Antibody Fv variants against a cold shock domain-containing protein

The starting design is an antibody Fv modelled against a largely acidic surface of a cold shock domain-containing protein from Gammaproteobacteria. The structures and binding outcomes are all predictions, with no measurements behind them.

Target sequence: MLTAVLLTSTTSAPADDEDEDEETAEYDSDDFEEGTVKWFNTKKGYGFITRDQGDDIFVHFRNIKGQGRRSLNDGQKVTYVVIEGDKGLQADHVSPLG

Starting design: VH: QITLKESGPTLVKPTQTLTLTCTFSGFSLTSRGGRLSWIRQPPGKALEWLALINSEDEKYNNPSLKSRLTVTKDTSKNQVVLTMTNMDPVDTATYYCARLAVLGPIKYWGQGTLVTVSS VL: DIQMTQSPSSLSTSVGDRVTITCRASQGSSAYFAWYQQKPGKAPKLLIYEAKILQSGVASRFSGSGSGTDFTFTISSLQPEDVATYFCQQRYGNPLTFGQGTKLEIK

Structure prediction before any mutation:
Amino acid sequence: MLTAVLLTSTTSAPADDEDEDEETAEYDSDDFEEGTVKWFNTKKGYGFITRDQGDDIFVHFRNIKGQGRRSLNDGQKVTYVVIEGDKGLQADHVSPLG
Amino acid sequence: QITLKESGPTLVKPTQTLTLTCTFSGFSLTSRGGRLSWIRQPPGKALEWLALINSEDEKYNNPSLKSRLTVTKDTSKNQVVLTMTNMDPVDTATYYCARLAVLGPIKYWGQGTLVTVSS
Amino acid sequence: DIQMTQSPSSLSTSVGDRVTITCRASQGSSAYFAWYQQKPGKAPKLLIYEAKILQSGVASRFSGSGSGTDFTFTISSLQPEDVATYFCQQRYGNPLTFGQGTKLEIK
């Protein structure tokens, strides 16, 4: 997991994200994927999205668009961007589809 | 729709400096994760990555060519400029500019411009 | 630099045949591995990223697999429009490197 991070390392640099949403520049619409929430644990604040190509991808509540402690519903259709996170690929800018 | 187009001279002499401009539309280098790269392909040979510039104005050059390459951007004109010094006949290639996806596969390519270096 | 060994360098086969192209990287990860198609006089076209995910608009006869350092690209049933050169690419290491290409022809 080396040097690919060098080409993408600047995509996630949040400053403060405790209880308030940090507004950052939008991703281009072409970078978004669609998927379906596999499960989301509201208490722990994370879950997984099944990508339309079949692989699951991690989502943390801080990467869900909105304010406060955000959550998702199992089976909910979503859009998101895939980014490199601390422990591998994760979803960012997650929002409901339609 | 995303488009990119390379422009600049198609013939240069050895030792001259090449300046190529990529004009693009359909995306912005101010967008989060925006990245544009220069890649070349000598006739009949493999693609070679040259340089990258991102939305935060960070620049990365291929280490084997780093002292010869300069990349700059003008986000108001949707342009990126590659400058390559001390051209040599071995630098004859088709030069592409390309937009990378956030994770880095190269999704969109310009049509390319053939640059011939000969005395 | 990460060495990319792509094989075969050329391949001539018949419409309807299964085509297999392999690429070995000296270091790598499936997350950062891609396959491209390039027709004469044209820019490369992304077919597969993350080793196995089909880019939008790419025909389902194309597929990819592999992990670590060994990657395979497959055309399940060769079509006339698939005549092209195919390249693997890694982004795991710096600089980004490409395979030397496989020229695919129809007998």
């Amino acid at each position: 997991m080396l040097t690919a991070v060098l080409l993408t390392s600047t995509t996630s640099a949040p400053a403060d994200d405790e209880d308030e949403d940090e507004e950052t520049a939008e991703y281009d619409s072409d970078d978004f994927e669609e998927g379906t929430v596999k499960w989301f644990n509201t208490k722990k604040g994370y879950g997984f999205i099944t990508r339309d190509q079949g692989d699951d991808i991690f989502v943390h509540f801080r990467n869900i668009k909105g304010q406060g402690r955000r959550s998702l519903n199992d089976g909910q259709k979503v859009t998101y961007v895939v980014i490199e996170g601390d422990k591998g690929l994760q979803a960012d800018h997650v929002s409901p589809l339609g | 729709q995303i488009t990119l187009k390379e422009s600049g001279p198609t013939l240069v002499k050895p030792t001259q400096t090449l300046t190529l401009t990529c004009t693009f539309s359909g995306f912005s280098l101010t967008s989060r994760g925006g990245r544009l790269s220069w890649i070349r392909q000598p006739p009949g040979k493999a693609l070679e990555w040259l340089a990258l510039i991102n939305s935060e104005d960070e620049k990365y050059n291929n280490p084997s060519l780093k002292s010869r390459l300069t990349v700059t951007k003008d986000t108001s004109k949707n342009q990126v400029v590659l400058t390559m010094t001390n051209m040599d006949p071995v630098d004859t290639a088709t030069y592409y500019c390309a937009r990378l996806a956030v994770l880095g596969p190269i999704k969109y390519w310009g049509q390319g411009t053939l640059v011939t270096v000969s005395s | 630099d990460i060495q990319m060994t792509q094989s075969p360098s050329s391949l001539s086969t018949s419409v309807g045949d299964r085509v297999t192209i392999t690429c070995r990287a000296s270091q790598g990860s499936s997350a950062y591995f891609a396959w491209y198609q390039q027709k004469p006089g044209k820019a490369p076209k992304l077919l597969i990223y993350e080793a196995k995910i089909l880019q939008s608009g790419v025909a389902s006869r194309f597929s990819g697999s592999g992990s670590g350092t060994d990657f395979t690209f497959t055309i399940s049933s060769l079509q006339p429009e698939d005549v092209a050169t195919y390249f693997c690419q890694q982004r795991y290491g710096n600089p980004l490197t490409f395979g030397q290409g496989t020229k695919l022809e129809i007998k």

Numbering runs sequentially along each chain, and antibody residues are marked heavy or light. Heavy Arg99 and Lys107 form salt bridges with the target's cluster of Asp28, Asp30 and Asp31, while heavy Val102 and Leu103, in the same CDR-H3 loop, lie against a patch that includes target Tyr27, Val81, Ile83 and Leu89. CDR-H1 runs alongside target Ala25 to Asp28. The light chain reaches target Arg51, Asp55, Glu84 and the N-terminal segment. Each mutant is compared with the reference, the best design so far, which at first is this one.

A mutant with arginine in place of heavy Ser31 and leucine in place of light Gly93 shows a predicted loss in affinity. The serine, in CDR-H1, hydrogen-bonds to target Asp28, and the glycine, in CDR-L3, only grazes target Leu2. The mutant cannot be placed reliably, and neither replacement can be blamed alone.

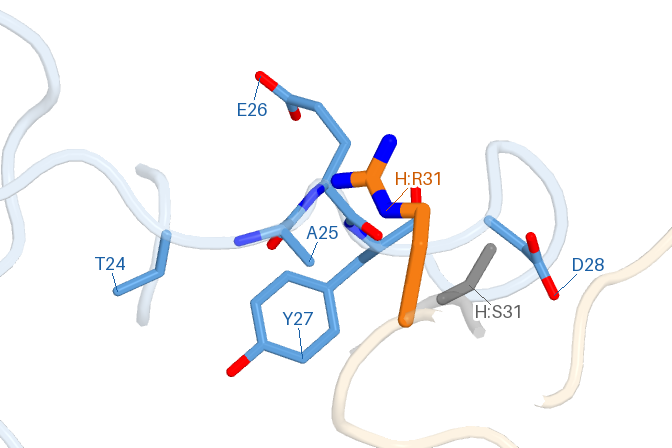
Arginine (orange) in place of heavy Ser31 (gray), overlaid on the reference pose beside target Thr24 to Asp28 (blue). Dashes in these pictures mark polar contacts in a single prediction; the discussion ignores those that don't recur across predictions.

Glycine in place of heavy Ser31 modifies the binder, and its computed affinity falls. No dependable pose emerges, but glycine lacks the hydroxyl that bonds to target Asp28 and may also loosen the loop.

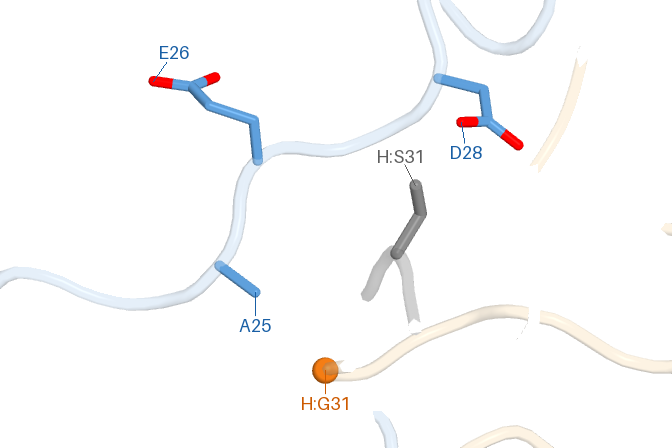
Glycine in place of heavy Ser31, overlaid near target Ala25, Glu26 and Asp28.

Here valine in place of light Tyr32 is examined, and predicted binding is diminished. This CDR-L1 tyrosine rests on target Ala4 and hydrogen-bonds to Glu84. The mutant's placement is uncertain, though a short, nonpolar valine could not supply that bond.

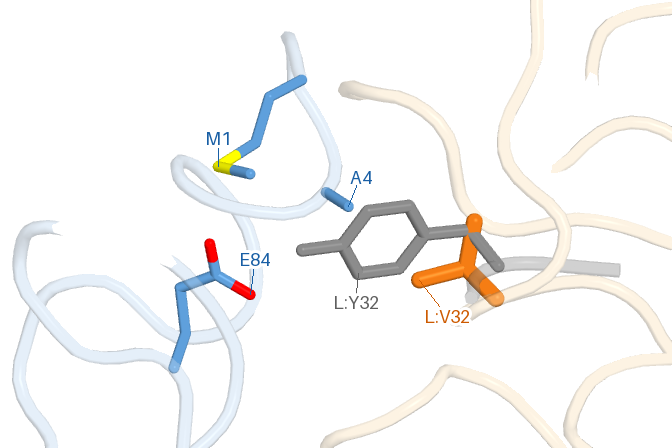
Valine in place of light Tyr32, overlaid near target Met1, Ala4 and Glu84.

With leucine in place of heavy Val102, the modelled interaction benefits. Leucine touches the same target residues as valine, Tyr27, Asp31 and Val81, but the pose shifts and light Ala31 comes to rest on target Leu89. The longer side chain probably fills this partly hydrophobic site better. This mutant becomes the reference.

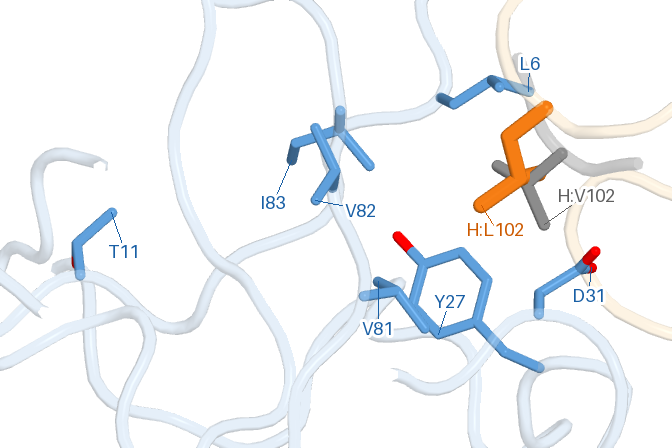
Leucine in place of heavy Val102, with target Tyr27, Asp31 and Val81 to Ile83.

With glutamine in place of heavy Tyr60, the binder is predicted to grip the target about the same. The pose moves, but neither side chain makes lasting contact from this CDR-H2 position. The reference is retained.

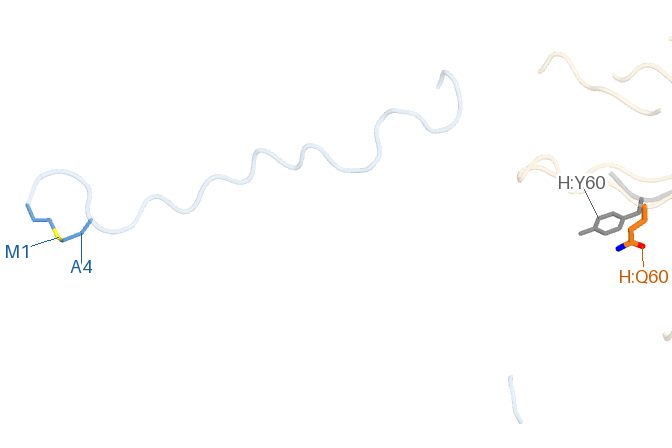
Glutamine in place of heavy Tyr60, with target Met1 and Ala4.

Carrying methionine in place of heavy Gly33, the binder is expected to attach far less firmly. The glycine has no stable contact and the mutant no clear pose, so contacts do not explain the drop. CDR-H1 may need glycine's small size or backbone freedom here.

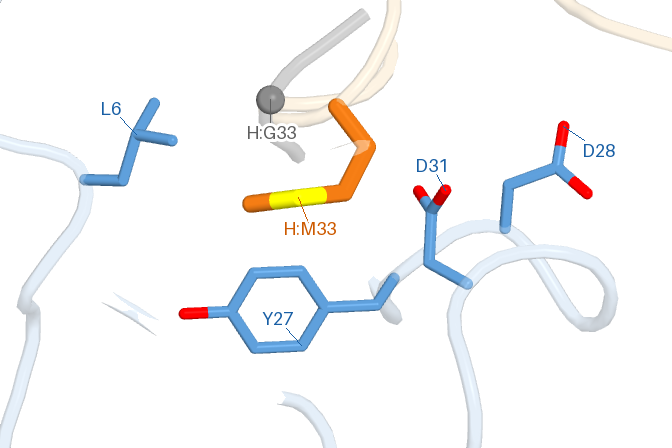
Methionine in place of heavy Gly33, overlaid near target Tyr27, Asp28 and Asp31.

A mutant with isoleucine in place of both light Ser29 and light Ala31 shows a computed loss in affinity. Of these CDR-L1 residues, only the alanine touches the target, at Leu89. A branched side chain might crowd that contact, but the new pose is unresolved and the two effects cannot be separated.

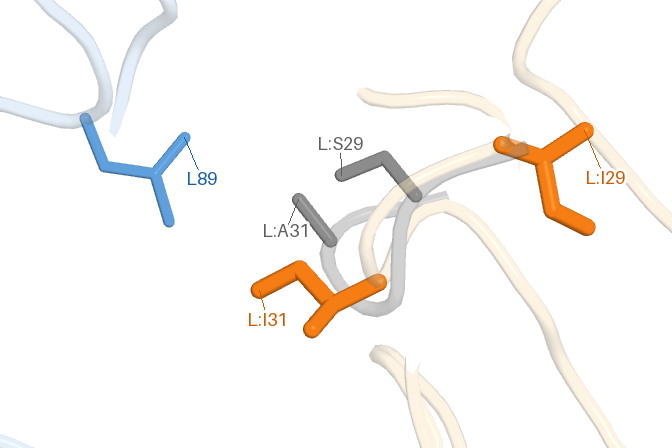
Isoleucines in place of light Ser29 and Ala31, overlaid near target Leu89.

Tryptophan in place of light Arg91 alters CDR-L3, and predicted affinity falls sharply. In the reference the arginine merely brushes target Thr3, too little to account for the loss. The mutant has no trustworthy pose; the bulky ring may fit poorly, or the positive charge may matter near so acidic a target.

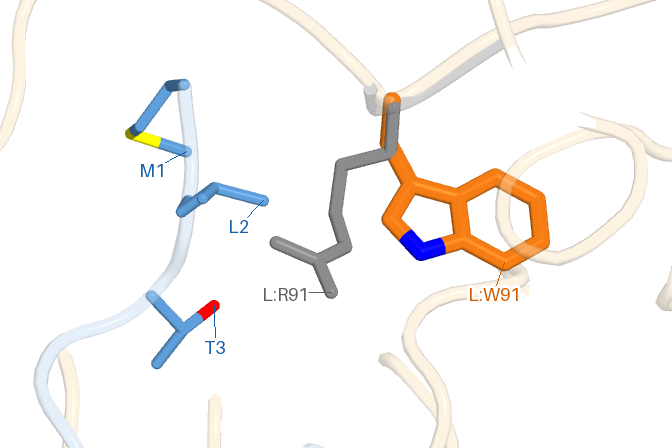
Tryptophan in place of light Arg91, overlaid near target Met1, Leu2 and Thr3.

Here asparagine in place of heavy Arg99 is examined, and modelled binding is greatly diminished. The arginine forms salt bridges with target Asp28 and Asp31. Asparagine has neither its charge nor its reach, which likely explains why the mutant finds no settled position.

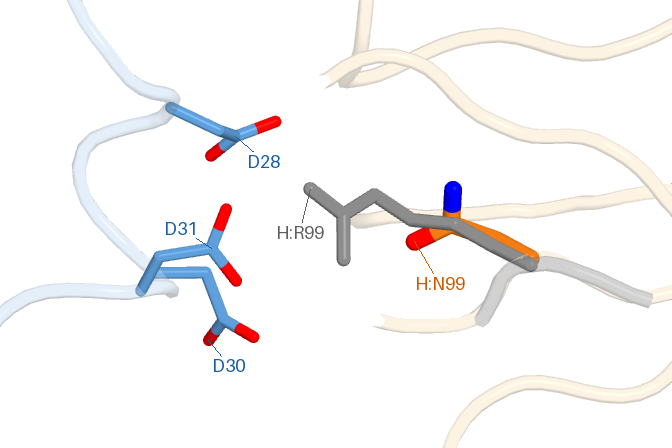
Asparagine in place of heavy Arg99, overlaid near target Asp28, Asp30 and Asp31.

With threonine in place of heavy Asn54 and valine in place of heavy Ile106, the predicted interaction benefits. Neither position, in CDR-H2 and CDR-H3 respectively, holds a steady contact before or after. The pose shifts, heavy Lys107 gains a hydrogen bond to the backbone of target Asp30, and heavy Arg99 loses its salt bridge to target Asp28. The benefit seems indirect and cannot be assigned to either replacement. Both pass into the reference.

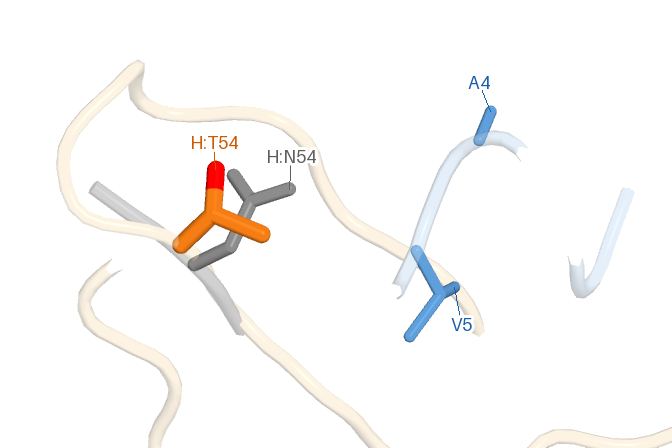
Threonine in place of heavy Asn54, with target Ala4 and Val5.

With arginine in place of heavy Glu58, the binder is computed to grip the target worse. Neither residue engages the target consistently from this CDR-H2 site, so contacts offer no explanation. Extra positive charge does not automatically help against an acidic target.

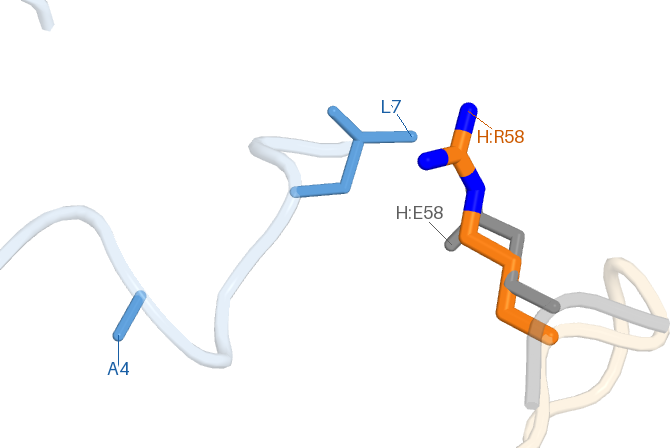
Arginine in place of heavy Glu58, with target Ala4 and Leu7.

Carrying glutamine in place of light Glu50 and leucine in place of light Gly93, the binder is expected to attach far less firmly. The CDR-L2 glutamate pairs with target Arg51 while lying near the like-charged target Glu33, and the glycine has no lasting contact. Losing the salt bridge may outweigh any relief from repulsion, but the mutant's pose is uncertain and the leucine could also contribute.

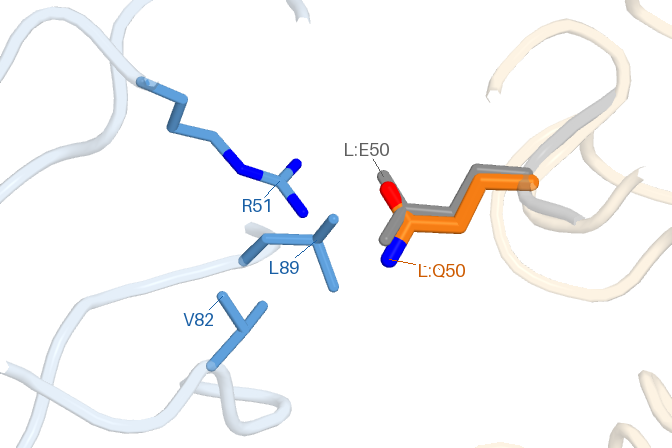
Glutamine in place of light Glu50, overlaid near target Arg51, Val82 and Leu89.

A mutant with serine in place of heavy Arg32 shows a large predicted loss in affinity. The arginine lies against target Tyr27 and hydrogen-bonds to it, while its backbone bonds to that of target Glu26. In the shifted pose, serine only skims target Asp52, and light Ala31 leaves target Leu89. The long side chain appears to anchor CDR-H1.

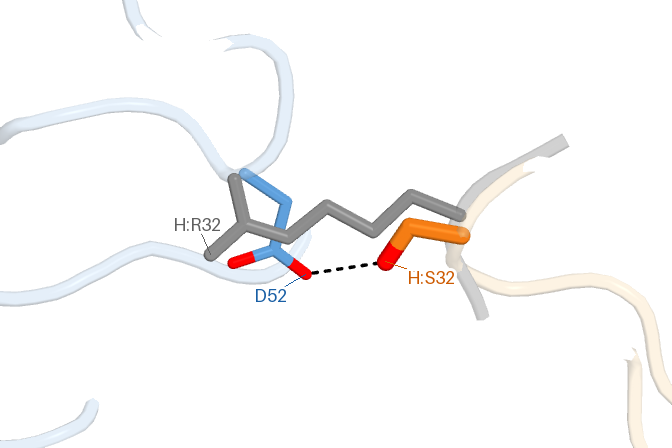
Serine in place of heavy Arg32 near target Asp52, with the reference binder overlaid on the mutant's pose.

Leucine in place of heavy Glu56 and phenylalanine in place of light Gly93 modify the binder together, and its computed affinity falls steeply. Neither original residue has a stable contact and the mutant cannot be positioned with confidence, leaving the cause open. Every mutant that enlarges light Gly93 fares worse, hinting at a need for glycine, but each also carries another replacement.

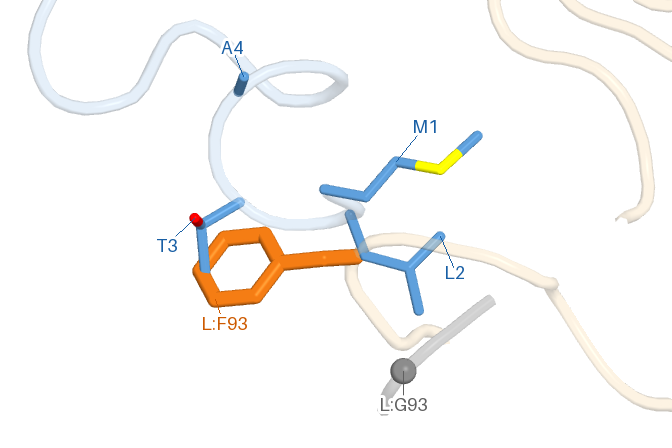
Phenylalanine in place of light Gly93, overlaid near target Met1 to Ala4.

Here aspartate in place of heavy Glu56 and threonine in place of light Ser30 are examined, and predicted binding is essentially unaffected. Both are conservative changes, in CDR-H2 and CDR-L1, without persistent contacts before or after. Neither is kept.

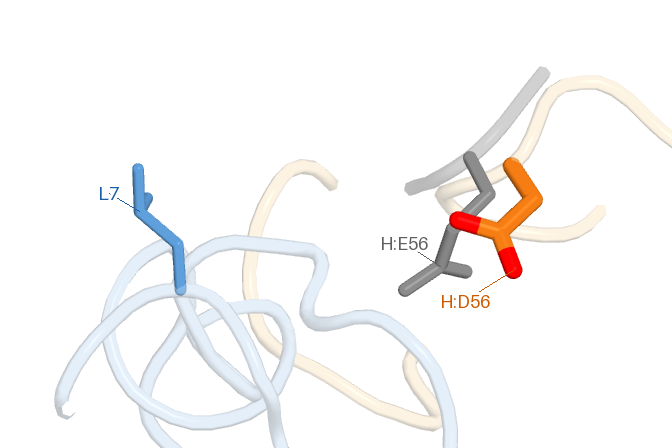
Aspartate in place of heavy Glu56, with target Leu7.

With glutamine in place of light Pro95, the modelled interaction benefits. Neither residue holds on to the target, so contacts do not explain the gain, although removing proline's backbone constraint may let CDR-L3 settle differently. This mutant becomes the reference.

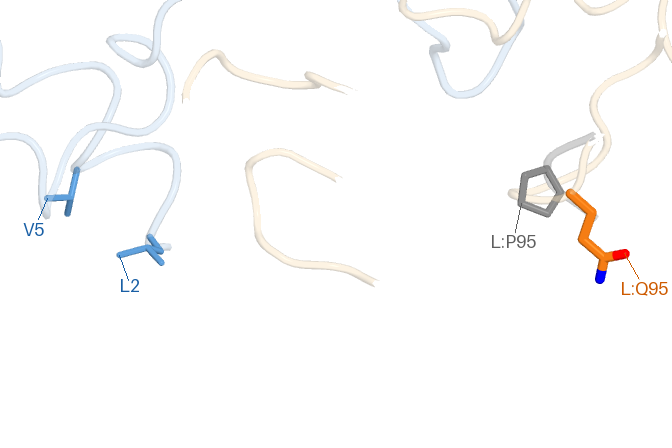
Glutamine in place of light Pro95, with target Leu2 and Val5.

With glycine in place of heavy Lys107, the binder is predicted to grip the target far worse. Lysine holds target Asp30 through a salt bridge and a hydrogen bond to its backbone, and glycine keeps neither. As the pose shifts, heavy Leu102 loses target Val81 and heavy Leu103 loses target Ile83, suggesting that the charged anchor also positions the loop's hydrophobic tip.

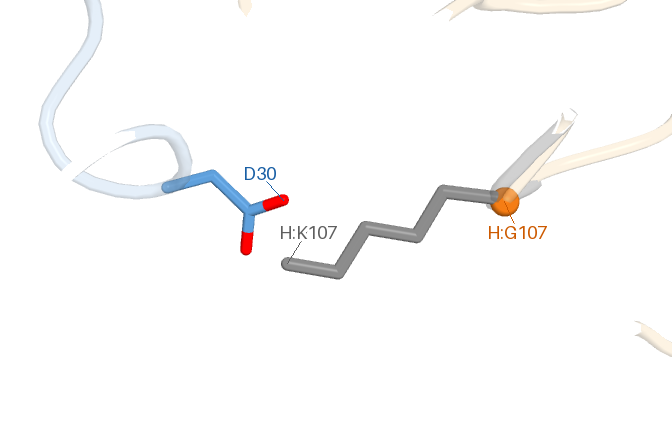
Glycine in place of heavy Lys107, with target Asp30.

The best design of the series carries leucine in place of heavy Val102, threonine in place of heavy Asn54, valine in place of heavy Ile106 and glutamine in place of light Pro95. Its predicted binding is far better than that of the starting design, and its interface is modelled with moderate confidence.

Final design: VH: QITLKESGPTLVKPTQTLTLTCTFSGFSLTSRGGRLSWIRQPPGKALEWLALITSEDEKYNNPSLKSRLTVTKDTSKNQVVLTMTNMDPVDTATYYCARLALLGPVKYWGQGTLVTVSS VL: DIQMTQSPSSLSTSVGDRVTITCRASQGSSAYFAWYQQKPGKAPKLLIYEAKILQSGVASRFSGSGSGTDFTFTISSLQPEDVATYFCQQRYGNQLTFGQGTKLEIK

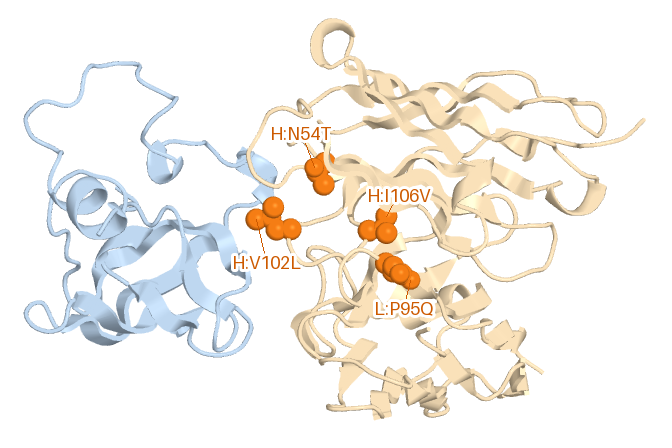
The final complex, with the target pale blue, the binder pale orange and the side chains that differ from the start as orange spheres.

Against this target, the predictions favor long, positive side chains at heavy 99 and 107, facing the target's aspartate cluster; in the final model heavy Arg99 reaches Asp28, Asp30 and Asp31. They favor arginine at heavy 32 against target Tyr27, and leucine over valine at heavy 102, beside heavy Leu103 on the hydrophobic patch. Serine at heavy 31 and tyrosine at light 32 appear worth keeping, as does light Arg91, which joins that tyrosine at target Glu84 in the final model. An acidic residue at light 50, opposite target Arg51, is probably useful too.

The predictions disfavor shortening the charged anchors, adding bulk at heavy Gly33 and reversing the charge at heavy Glu58. Larger residues at light Ala31 and Gly93 are suspect, though only from paired replacements. Loop positions without steady contacts also count, with glutamine favored at light 95, and heavy Thr54 and Val106 favored as a pair.